# A minibinder on the helix, strand and loops of Peptidase M15

The binder covers a patch of Peptidase M15 where a helix lies near a strand and its neighboring loops. Hydrophobic side chains fill the middle, with charged residues around the rim. All structures and binding outcomes here come from prediction, and none from measurement.

Target sequence: MDNDFLQRLDKARELAGVPFVINSGFRCAKHNKKIGGVPNSAHLRGLAADIAVPDNETRYKILYGLIKAGFRRIGIAKNFIHTDIDIVTKPYPRMWLYY

Starting 90-residue binder: MSKREELLRSIAAVFRYFVGSDLARELVIEFIASFAEEEPDIDVEELVREYLRELRRGGPRTEGLSAREKARIEAVAEEAIAELRRRRAQ

The binder meets this patch with helices 1 and 2. Every swap is in the binder, and each round is compared with the current lead, initially the starting design.

## Helix 1 and the hydrophobic center

Round 1 makes R9E in helix 1, where the arginine has no stable contact with the target. The predicted effect is neutral, and the lead stays. E9 only grazes target R94, probably too lightly for the charge reversal to matter.

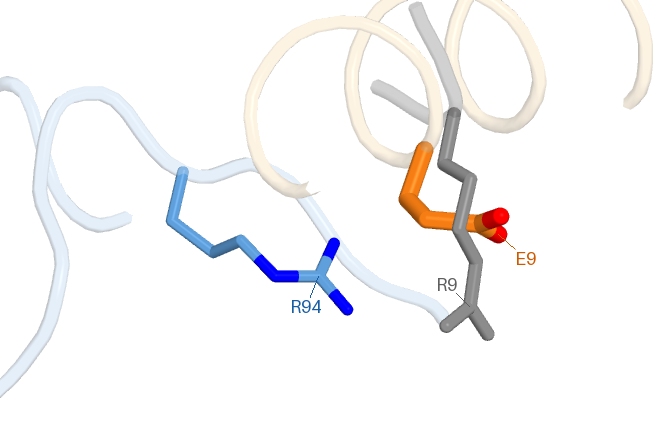
R9E near target R94, with the old side chain gray, the new one orange and target residues blue. In every panel, a dashed line is a polar contact in that particular model; the description keeps to bonds found in a majority of the models.

Round 2 tries R9E+F31Y+I42V. Binder F31, in helix 2, rests against target I67, I74 and M95, while R9 and the loop residue I42 make no lasting contact. The predicted effect is negative. No reliable binding pose emerges, and no single swap can be blamed.

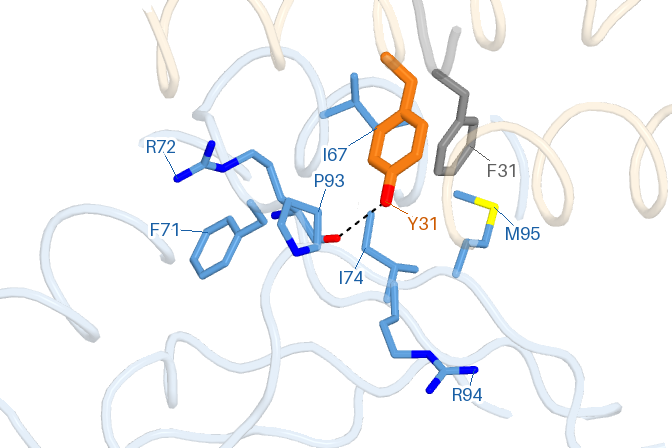
F31Y with target I67, R72, I74 and M95.

Round 3 combines V14I+S34K+E38D. Binder V14 touches target M95 from helix 1. In helix 2, S34 lies against target R72, and E38 forms a salt bridge with that arginine while touching target Y92 and P93. This set has a negative predicted effect and leaves the pose uncertain. Lysine might repel R72, and the shorter aspartate might struggle to reach it.

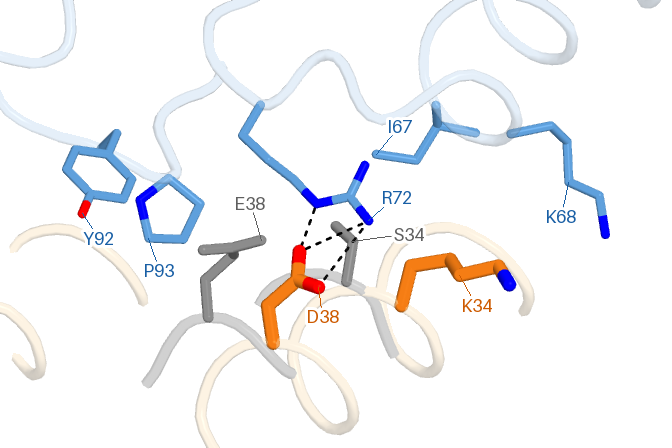
E38D and S34K with target R72, Y92 and P93.

Round 4 tests Y17P in helix 1. The tyrosine hydrogen-bonds to target R59 and lies against target I76, L97 and Y99. The prediction is negative, with no dependable pose. Proline lacks the amide hydrogen used in helical hydrogen bonds, so it may distort the helix.

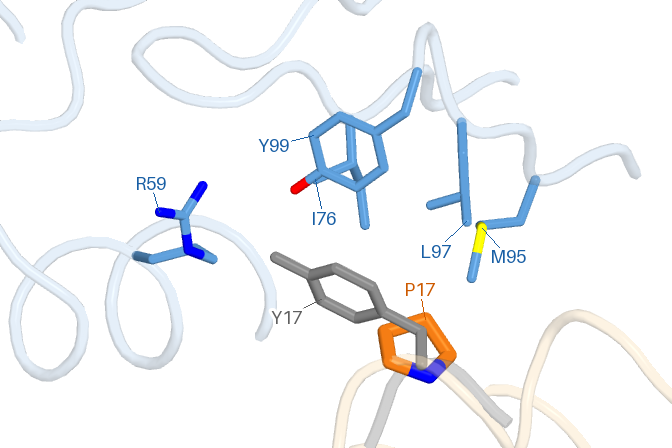
Y17P laid onto the earlier design's pose, with target R59, I76, L97 and Y99.

Round 5 applies S10E+Y17D+F35L. Besides Y17, it replaces binder S10, which hydrogen-bonds to the backbone of target M95, and F35, which sits against target P93 from helix 2. The predicted effect is strongly negative, and the binder cannot be placed reliably. A charge beside hydrophobic I76 and L97 is one possible cost among the swaps.

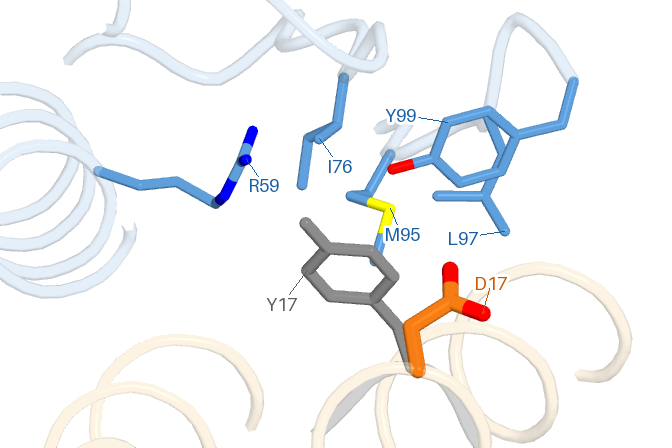
Y17D laid onto the earlier design's pose, with target R59, I76 and L97.

Round 6 makes F31L alone, replacing the ring that meets target I67, I74 and M95. A large negative effect is predicted, with no trustworthy pose. Leucine is hydrophobic too, which suggests that the ring's size and flat shape matter.

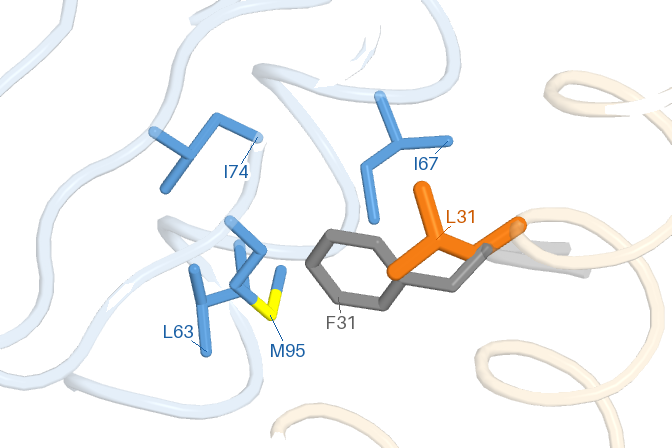
F31L with target L63, I67, I74 and M95.

## The target's loops and strand backbone

Round 7 brings E6A+L7W+E37A. Binder E6 and L7, in helix 1, just brush target P91 and P93 respectively, and E37 in helix 2 forms a salt bridge with target R72. Together they have a negative predicted effect. A6 now meets target Y92 and W7 meets P93, but the salt bridge disappears. The binder also shifts, separating its F18 and S21 from target Y60 and its F31 from target I74. These losses may outweigh the new packing.

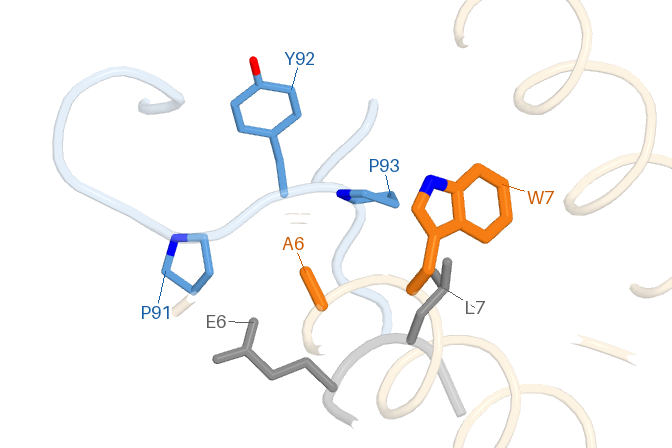
E6A and L7W with target P91, Y92 and P93.

Round 8 joins R9E+Y17V+F31Y, still on the starting design. Binder R9 is free of the target, Y17 spans target R59, I76, L97 and Y99, and F31 meets target I67, I74 and M95. The predicted effect is positive, and this becomes the current lead.

E9 stays free, while V17 fits against target I76 and M95. Y31 nestles among target I67, R72 and M95 and hydrogen-bonds to the backbone of R72 and R94. A ring with a polar tip plausibly suits hydrophobic side chains bordered by exposed backbone. Yet R9E+F31Y also appears in round 2, so any benefit seems to depend on the accompanying swaps.

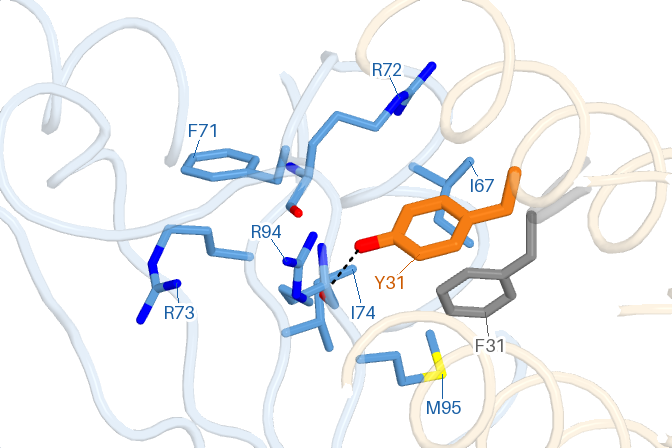
F31Y with target I67, R72, R94 and M95.

Round 9 tries Y31W, replacing the tyrosine that bonds to the backbone of target R72 and R94. Here the prediction is sharply negative, and no convincing pose forms. Tryptophan lacks the hydroxyl and may be too wide for a site that accepts phenylalanine and tyrosine.

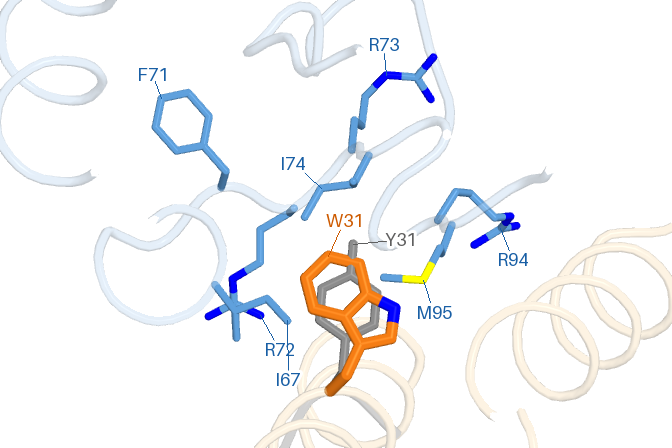
Y31W with target I67, R72, R94 and M95.

Round 10 makes K3E early in helix 1. Binder K3 hydrogen-bonds to the backbone of target Y92 in the starting design but has no stable contact in the current lead. The predicted effect is heavily negative, with the pose unresolved. The lead's contacts do not explain this.

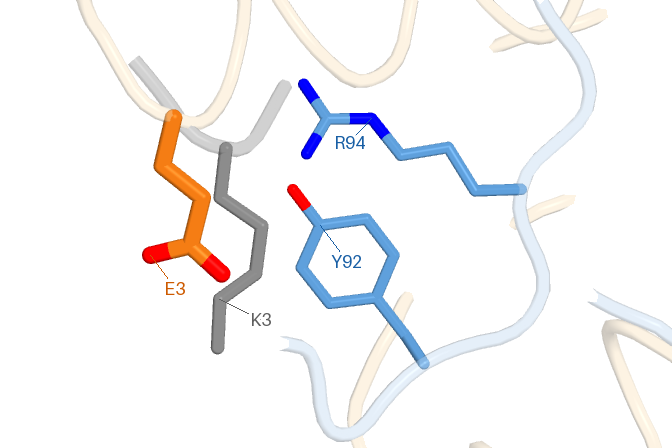
K3E near target Y92 and R94.

## Helix 2 and its neighbors

Round 11 tests S34I, where the binder's serine now only skims target R72. The swap is predicted to have a negative effect. I34 does lie against R72, but binder F18 loses target I67 and binder L27 loses target K68, amid other rearrangements. The branched side chain may disturb the wider fit.

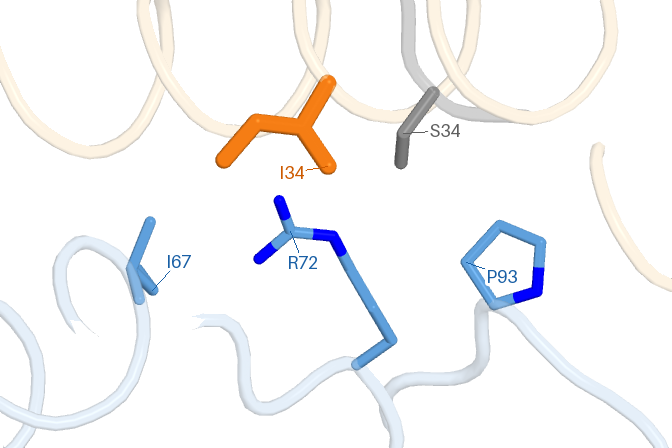
S34I with target I67, R72 and P93.

Round 12 takes F35L on its own. In the current lead, this phenylalanine leans on target R94. A strongly negative effect is predicted, and the binder finds no reliable placement. An aromatic face can lie along arginine or proline, which leucine probably does less well.

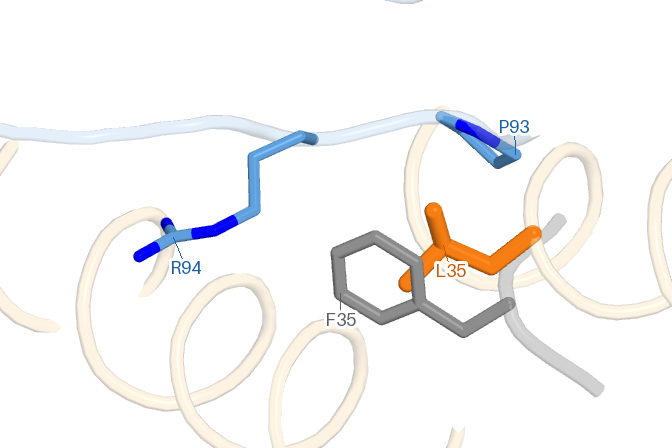
F35L with target P93 and R94.

Round 13 introduces R25P at the start of helix 2, where the arginine makes no lasting target contact. The predicted effect is large and positive, making this the current lead.

P25 also stays off the target, but the pose shifts. Binder K3 regains the backbone of target Y92, L7 settles against target P93, and S10 moves its hydrogen bond from the backbone of target M95 to that of P93. Proline suits the first turn of a helix, so it may act by stiffening this junction and changing how the helices sit.

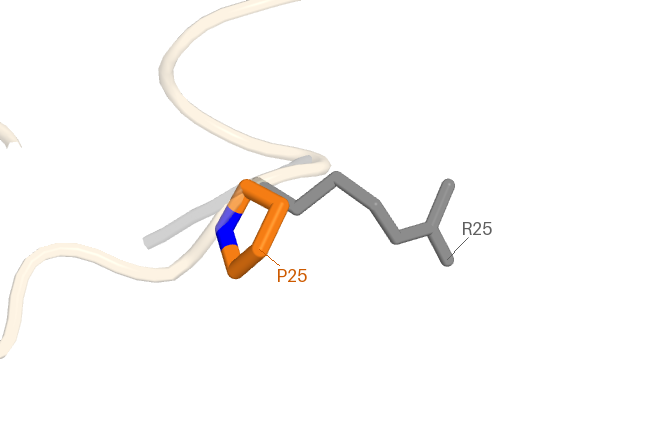
R25P with the old binder laid onto the new pose and no target residue close enough to draw.

Round 14 combines K3V+Y31V+S34W. Binder K3 bonds to the backbone of target Y92, Y31 to that of target R72 and R94, and S34 to R72. The predicted effect is very negative, with no credible pose. Losing the ring at position 31 is a likely contributor, though it is not isolated here.

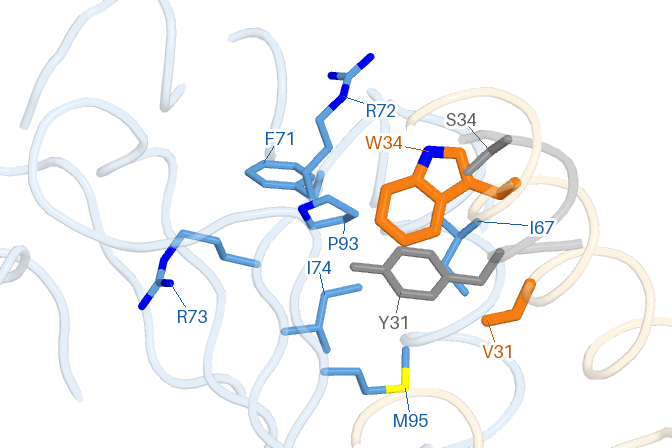
Y31V and S34W with target I67, R72, P93 and M95.

## The charged rim

Round 15 makes E9W+S34D+E38Y. Binder E9 grazes target R94, S34 hydrogen-bonds to target R72, and E38 pairs with R72 while touching target Y92. The combination has a large negative predicted effect.

W9 finds no stable partner, D34 takes over the salt bridge to R72, and Y38 lies against target Y92 and P93. The pose shifts, and binder K3, L7 and S10 lose the contacts gained in round 13. The new interactions apparently fail to compensate.

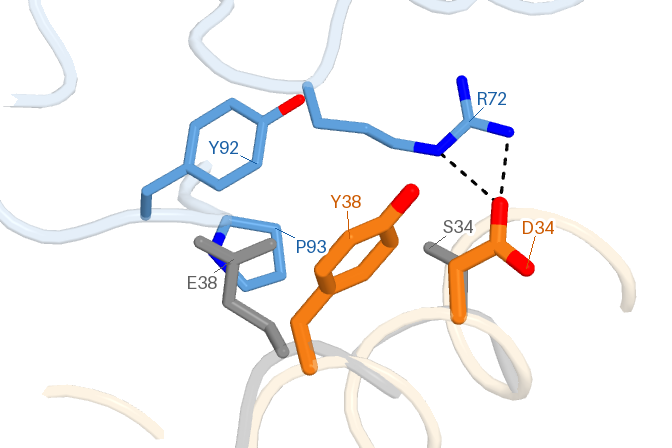
E38Y and S34D with target R72, Y92 and P93, with the old binder laid onto the new pose.

Round 16 tries G20K at the end of helix 1, where the glycine makes only glancing contact with target L97 and Y99. The predicted effect is positive, and the swap joins the lead. K20 touches those residues just as lightly, but binder D22 gains a salt bridge with target R59. Replacing a flexible glycine may steady the loop that carries D22.

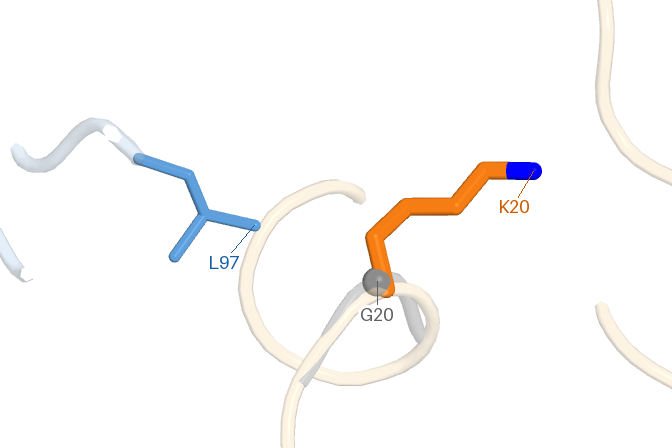
G20K beside target L97.

## The whole interface

The best design overall carries R9E+Y17V+G20K+R25P+F31Y. Its modelled interface is confident, and its predicted binding is far better than that of the start.

Final binder: MSKREELLESIAAVFRVFVKSDLAPELVIEYIASFAEEEPDIDVEELVREYLRELRRGGPRTEGLSAREKARIEAVAEEAIAELRRRRAQ

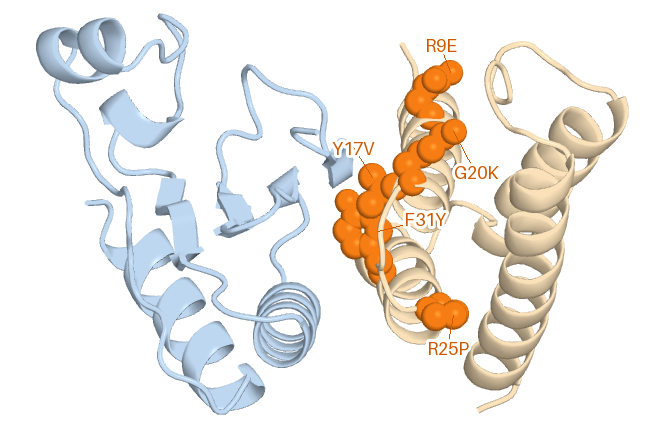
The final complex, with the target pale blue, the binder pale orange and side chains that differ from the start as orange spheres.

The predictions favor a hydrophobic center. Binder Y31 sits between target I67 and M95 and bonds to the backbone of target R72, R94 and M95. Compact valines at binder positions 14 and 17 cover M95, with V17 reaching target W96 and L97. Binder L27 meets target Y60, Y64 and I67, while L7 and aromatic F35 rest on target P93.

At the rim, the favored design pairs acids with the target's bases: binder D22 with R59, E30 with K68 and E38 with R72. A small, polar S34 also bonds to R72, and binder K3, E6 and S10 bond to the backbone of target Y92 or P93. Proline at binder position 25 and lysine at 20 seem to help indirectly.

The predictions argue against leucine or tryptophan at binder position 31, leucine at 35, isoleucine at 34, proline at 17 and glutamate at 3. They also disfavor adding local contacts at the expense of the wider fit.